# Mutating a minibinder against an EfeO-type cupredoxin-like domain-containing protein

The target was an EfeO-type cupredoxin-like domain-containing protein from Candidatus Collierbacteria.

Target sequence: MIKRIILTSIVSLILAGCTPQAPSIATPGLPETGAVAGQPTQSQFSIKMAGYAYFPDSLTVSPSTTISITNDDFVFHTITSDDGEFDSGKVQPGIPGSVTAPNRSGRFPYHCISHQDMKGVIIVE

Starting binder sequence: QYILREAIEGNGLKYFLGLRKEDGLYVVTARFEDPSYSARRKPFKRLKDAVKFYYDVAVELKFQLNQ

All structures and binding outcomes described here were computed, not measured.

## Round 1: L17M and E60K

The binder's Leu17, on strand 2, touched target Phe74, while its helical Glu60 hydrogen-bonded to target Tyr52 and His115. The binder with L17M and E60K was predicted to underperform the parent sequence, the best design so far. It could not be placed reliably, perhaps because lysine cannot accept hydrogen bonds, although neither mutation was tested alone.

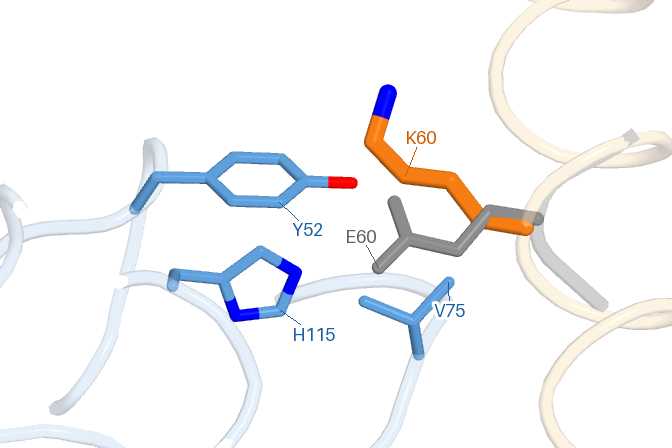
E60K overlaid on the earlier pose, with the old side chain gray, the new one orange, and target Tyr52, Val75 and His115 blue. Each close-up shows one of several predicted models, with close polar atoms joined by dashes; only those that persist from model to model count as bonds in the text.

## Round 2: F32Y

Phe32, on the binder's strand 3, rested against target Pro93. For the F32Y variant, binding was expected to be on par with that of the parent sequence, which was retained. In a shifted pose, tyrosine hydrogen-bonded to the Pro93 backbone and reached target Ile95, without evident benefit.

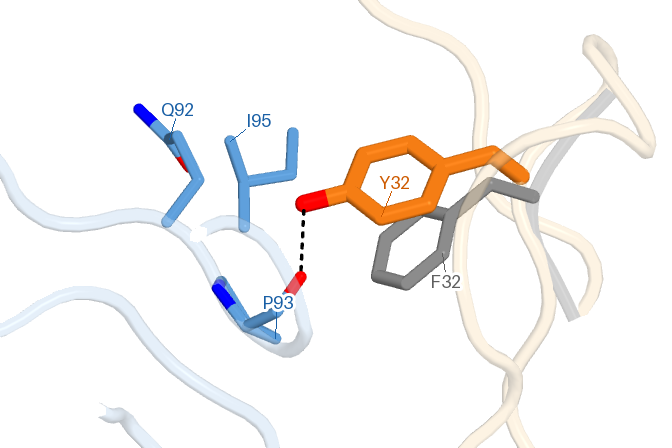
F32Y beside target Gln92, Pro93 and Ile95.

## Round 3: F53I

The binder's helical Phe53 lay against target Phe74. In the model, F53I appeared to leave the binder far worse at binding. No dependable pose emerged, suggesting that the smaller, branched isoleucine could not replace the aromatic ring.

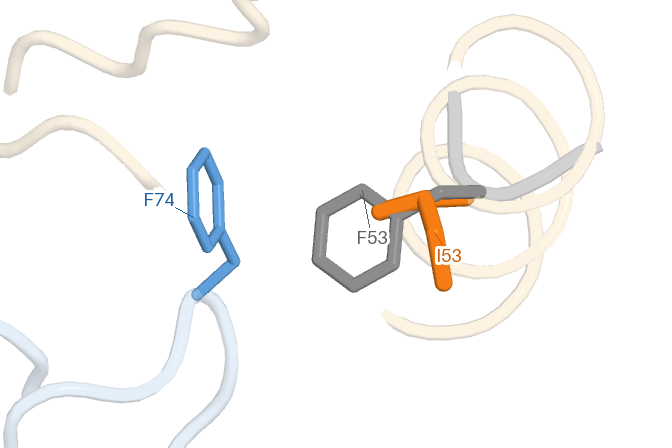
F53I overlaid on the earlier pose, near target Phe74.

## Round 4: K42D

Lys42, on the binder's strand 4, also touched target Phe74. The binder with K42D was predicted to fall far short of the parent sequence. Its placement was uncertain; aspartate probably put a charge where lysine's long hydrocarbon stem had covered the ring.

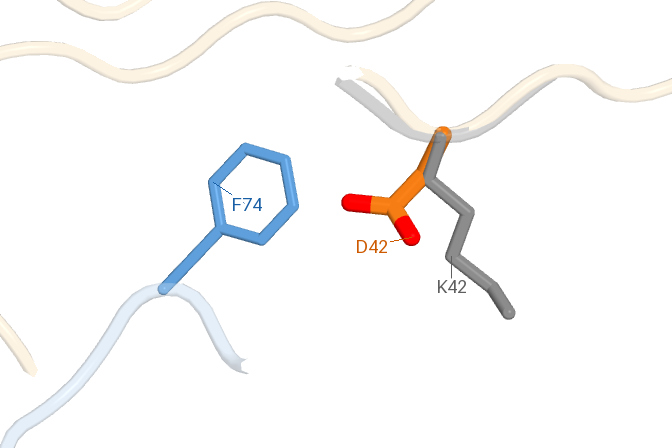
K42D overlaid on the earlier pose, near target Phe74.

## Round 5: Q64H

The binder's helical Gln64 touched target Val75 and Phe76 and hydrogen-bonded to the latter's backbone. For the Q64H variant, expected binding was far weaker than the parent sequence's. No reliable complex was found, possibly because a rigid ring could not reproduce glutamine's backbone bond.

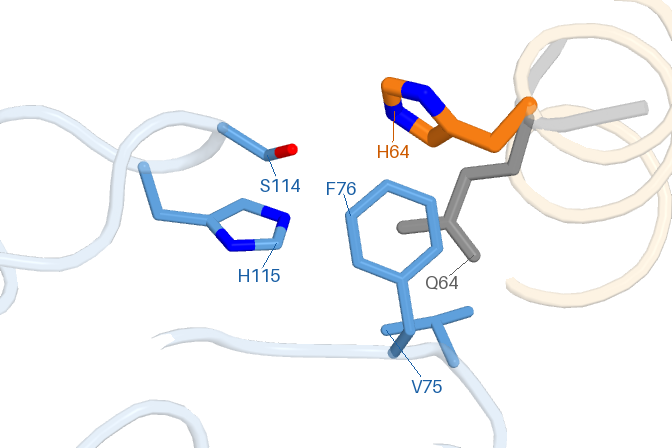
Q64H overlaid on the earlier pose, near target Val75 and Phe76.

## Round 6: A30W and F53W

The binder's Ala30, on strand 3, and Phe53 both bordered target Phe74. In the model, A30W with F53W left the binder much worse at binding. The pose was unresolved, and two tryptophans may have overfilled the space for Phe74.

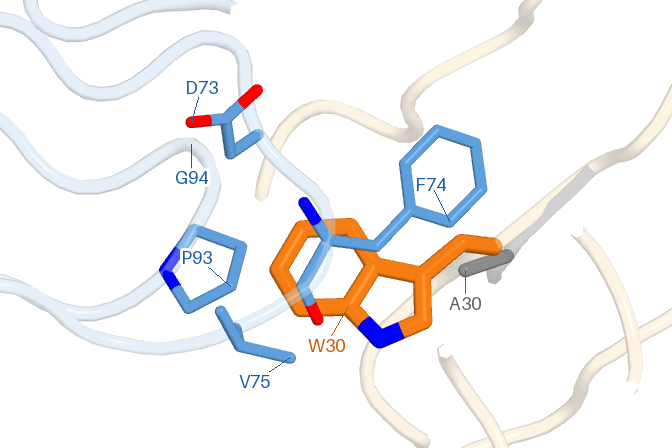
A30W overlaid on the earlier pose, near target Phe74 and Pro93.

## Round 7: E60F

Besides making hydrogen bonds, the binder's Glu60 leaned on target Val75 and His115. The binder with E60F was predicted to underperform the parent sequence by a wide margin. It found no convincing pose, plausibly because phenylalanine lacks the polar group that had engaged target Tyr52 and His115.

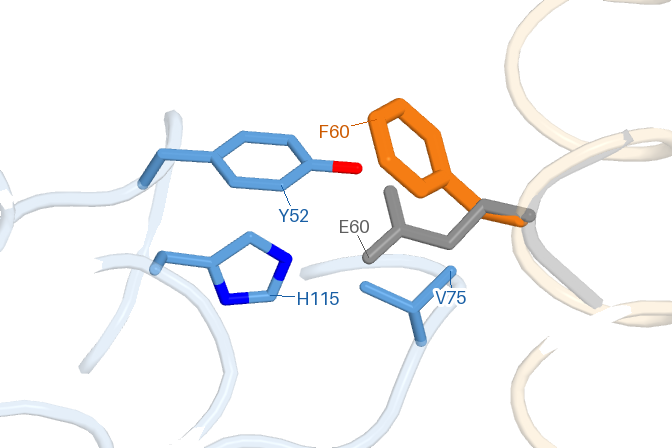
E60F overlaid on the earlier pose, near target Tyr52, Val75 and His115.

## Round 8: R40N

Arg40, on the binder's strand 4, formed a salt bridge with target Asp72, hydrogen-bonded to the target's Asn71 backbone and touched its Phe74 and Pro93. For the R40N variant, binding was expected to be far stronger than the parent sequence's, and the mutation was carried forward.

Asparagine gave up the salt bridge but bonded to the backbones of both Asn71 and Asp73 in the target. Elsewhere, binder Leu13 reached target Lys90, and binder Tyr15 settled against target Gln92 and Pro93. A short amide probably suited this loop's backbone better than a long arginine, which has more flexibility to lose on binding.

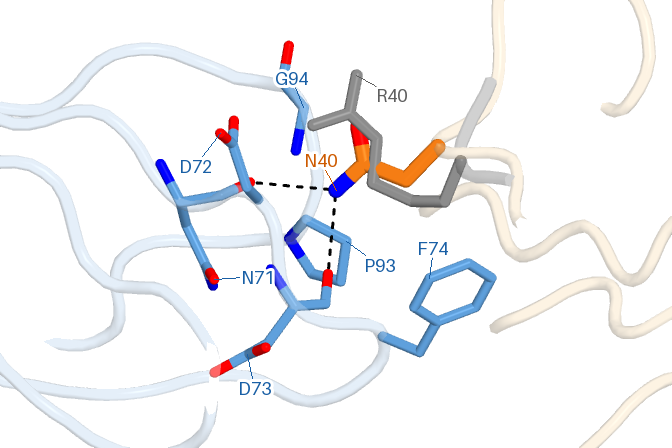
R40N beside target Asn71, Asp72, Asp73 and Phe74.

## Round 9: Y15F and F53T

Tyr15, on the binder's strand 2, hydrogen-bonded to target Gln92, while binder Phe53 met target Phe74. In the model, Y15F with F53T appeared to weaken binding. The pose shifted, Phe15 kept only target Pro93, and Thr53 made no lasting contact. Losing either the hydroxyl or the ring could have been responsible.

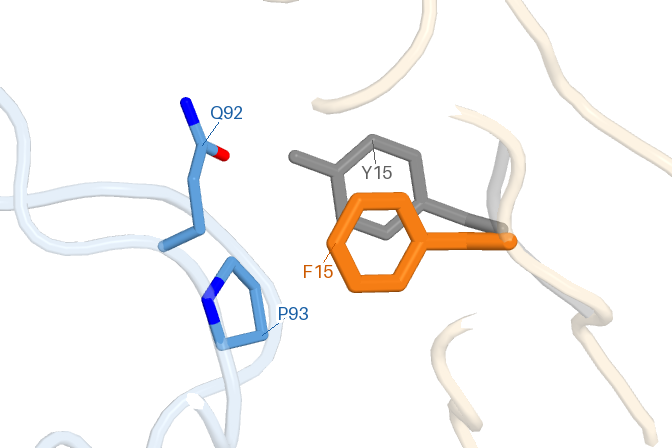
Y15F near target Gln92 and Pro93, with the old binder overlaid on the new pose.

## Round 10: V28I and A30F

The binder's Val28 and Ala30 faced target Phe74 from strand 3. The binder with V28I and A30F was predicted to trail far behind the parent sequence. Both larger residues still touched Phe74, and Phe30 reached target Pro93, but packing against target Lys90 and Gln92 was lost. The added bulk may have disturbed the neighboring fit.

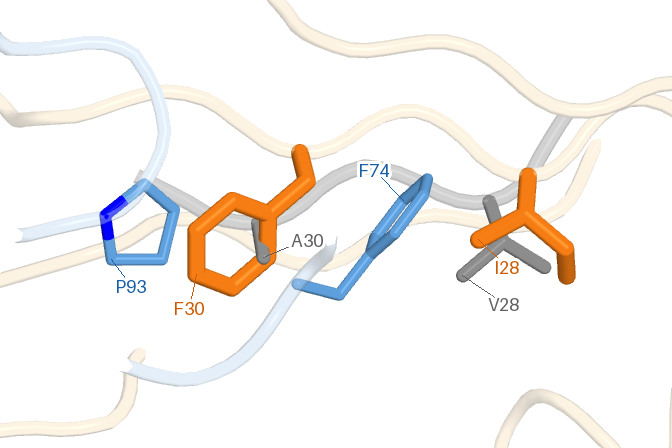
A30F and V28I beside target Phe74 and Pro93.

## Round 11: Y15H and Q64E

Binder Tyr15 contacted target Gln92 and Pro93, and binder Gln64 hydrogen-bonded to target Ser114 and the Phe76 backbone. With Y15H and Q64E, expected binding was much weaker than the parent sequence's. His15 kept the Gln92 hydrogen bond but no longer lay against that residue, while Glu64 lost the Ser114 bond. Either loss, or the new charge, might have mattered.

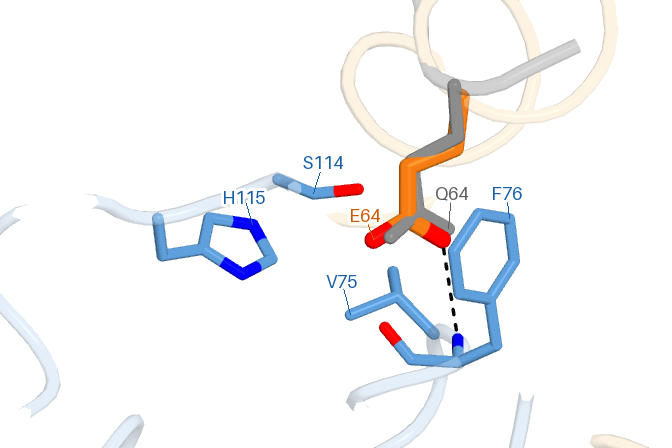
Q64E near target Phe76 and Ser114, with the old binder overlaid on the new pose.

## Round 12: F32K

Binder Phe32 now touched target Gln92 and Ile95. In the model, F32K left the binder far worse at binding. Lysine kept only Ile95 in a shifted pose, and binder Tyr15 lost its hold on Gln92. A flat ring probably supported this patch better than a flexible, charged chain.

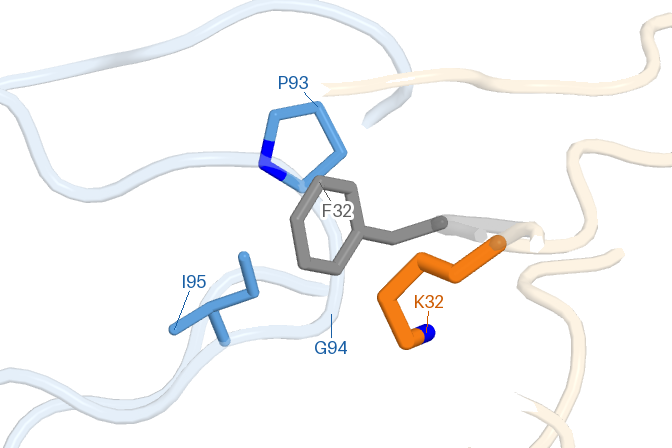
F32K near target Pro93 and Ile95, with the old binder overlaid on the new pose.

## Round 13: F32H and L61Y

Binder Phe32 bordered target Gln92 and Ile95, and the binder's helical Leu61 touched target Val75. The binder with F32H and L61Y was predicted to outbind the parent sequence, and replaced it.

His32 kept Ile95, while Tyr61 spanned target Val75, Phe76 and Pro93 and hydrogen-bonded to Gln92. As the pose shifted, binder Tyr15 moved its hydrogen bond from Gln92 to the Pro93 backbone. The broad ring and hydroxyl of Tyr61 offered a plausible explanation, but the two mutations' contributions were not separated.

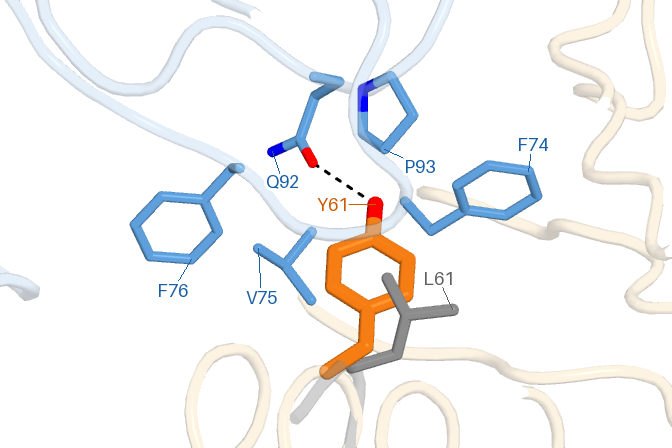
L61Y near target Val75, Phe76, Gln92 and Pro93, with the old binder overlaid on the new pose.

## Round 14: I3W and L13T

The binder's Ile3, on strand 1, touched target Ile2, and its Leu13, on strand 2, touched target Gln92. For the variant with I3W and L13T, binding was expected to be weaker than the parent sequence's. The pose moved and neither new residue held a contact, suggesting that lost packing at either site was costly.

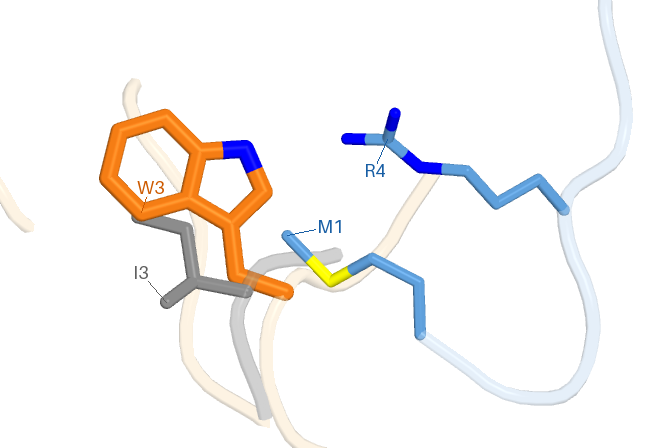
I3W near target Met1 and Arg4, with the old binder overlaid on the new pose.

## Round 15: D34A

Asp34, in a binder loop, had no persistent contact with the target. In the model, D34A appeared to make binding far worse. Alanine made no lasting contact either, but the pose shifted and binder Tyr15 lost target Pro93. Direct contacts did not explain this; aspartate may have stabilized the loop's shape.

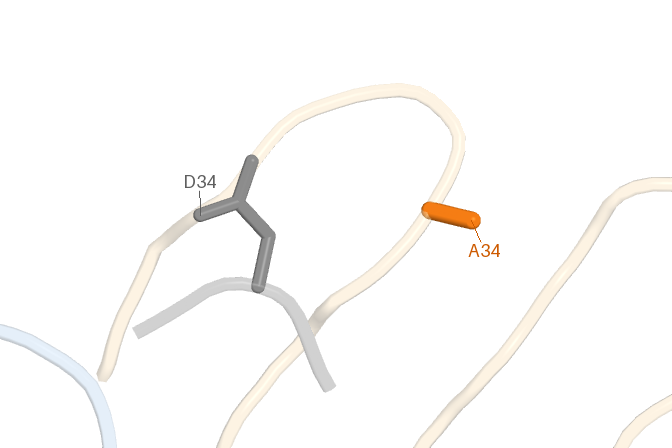
D34A, with the old binder overlaid on the new pose and no target residue close enough to draw.

## Round 16: F16Y and A30L

The binder's Phe16, on strand 2, made no stable target contact, while its Ala30 touched target Phe74. The binder with F16Y and A30L was predicted to outbind the parent sequence, and both mutations were kept.

In an adjusted pose, Leu30 touched target Phe74 and Pro93, binder Gln64 gained target Val75, and Tyr16 remained unengaged. Leucine may have filled space without the crowding suspected for aromatic rings, although every substitution at position 30 came with a second mutation.

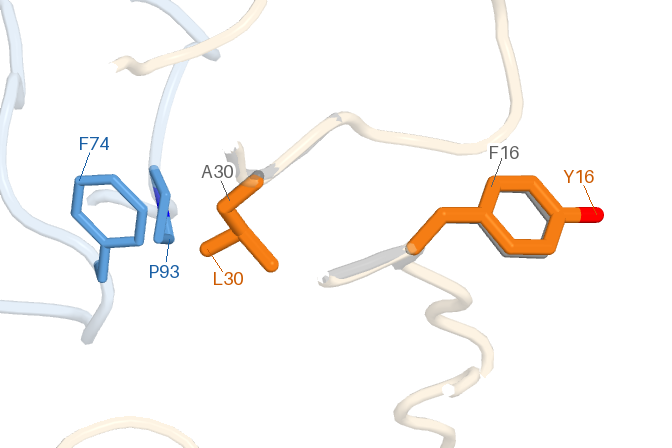
A30L and F16Y with target Phe74 and Pro93, the old binder overlaid on the new pose.

## Round 17: R41F and Q64L

Binder Arg41, on strand 4, grazed target Phe74, and binder Gln64 hydrogen-bonded to target Phe76 and Ser114. With R41F and Q64L, expected binding was far weaker than the parent sequence's. No trustworthy pose emerged. Leucine's inability to form those bonds was a likely factor, though R41F could have contributed.

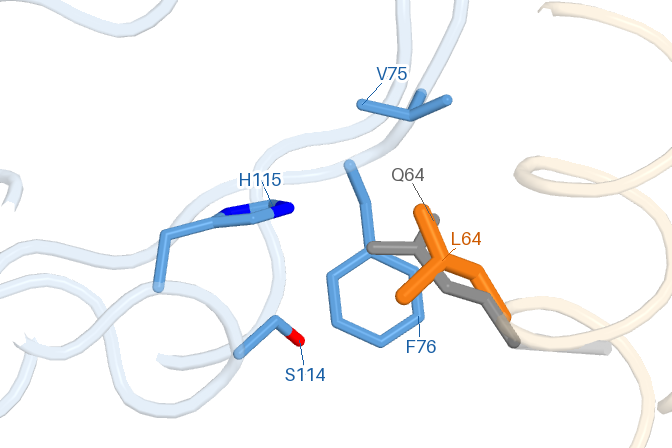
Q64L overlaid on the earlier pose, near target Phe76 and Ser114.

## Round 18: Q1Y and E60D

The binder's terminal Gln1 had no regular target partner, whereas its Glu60 bonded to target Tyr52 and His115. In the model, Q1Y with E60D left the binder much worse at binding. The pose shifted, Tyr1 stayed unengaged, and Asp60 only brushed target Val75. Aspartate preserved the charge but was probably too short for the hydrogen bonds.

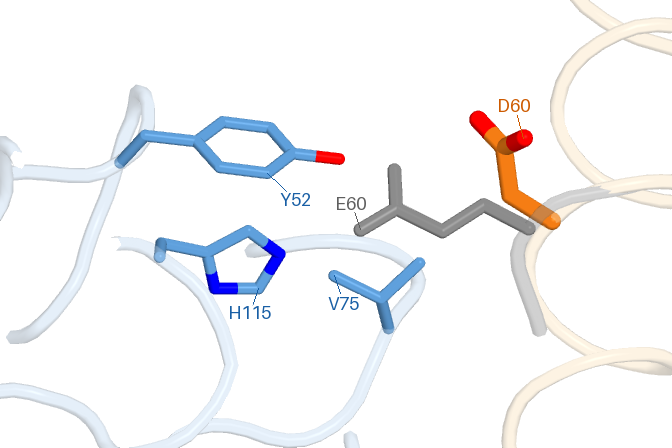
E60D beside target Tyr52, Val75 and His115.

## Round 19: Q1S and Y15K

Binder Gln1 lacked a lasting contact, while binder Tyr15 lay against target Pro93 and bonded to its backbone. The binder with Q1S and Y15K was predicted to underperform the parent sequence greatly. Neither new residue held the target in the shifted pose, and binder Glu60 lost target Tyr52. Removing the tyrosine seemed the likelier cause, but was not tested alone.

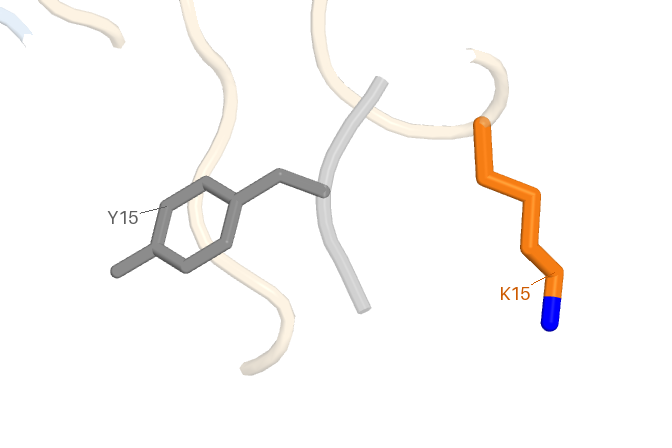
Y15K, with the old binder overlaid on the new pose and no target residue close enough to draw.

## The resulting design

The best design came from round 16 and carried F16Y, A30L, F32H, R40N and L61Y. Its interface was modelled with confidence, and it was predicted to bind far better than the starting binder.

Final binder sequence: QYILREAIEGNGLKYYLGLRKEDGLYVVTLRHEDPSYSANRKPFKRLKDAVKFYYDVAVEYKFQLNQ

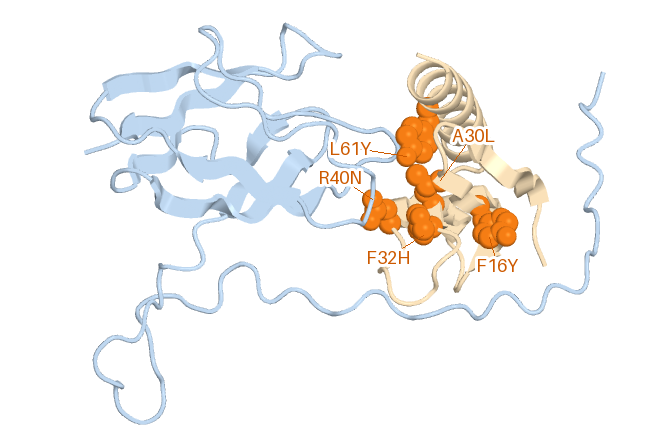
The final complex, with the target pale blue, the binder pale orange and the side chains that differ from the start as orange spheres.

## What this target wanted from a binder

The predictions favored a nonpolar cradle for target Phe74, built from binder Leu17, Val28, Leu30, Phe53, Val57 and the stem of Lys42. Around it, they favored polar groups of suitable reach: a short amide at binder position 40 for the target's Asn71 and Asp73 backbones, glutamate at 60 for its Tyr52 and His115, and glutamine at 64 for its Phe76 and Ser114. The target loop from Gln92 to Pro96 was best covered by binder Leu13 and the rings of Tyr15, His32, Tyr37 and Tyr61.

The predictions disfavored aspartate at binder position 42, lysine at 32, and the loss of Asp34 despite its lack of contacts. Variants with aromatic bulk at 30, or with Tyr15, Phe53, Glu60 or Gln64 replaced, also fared worse, although much of that evidence came from paired mutations.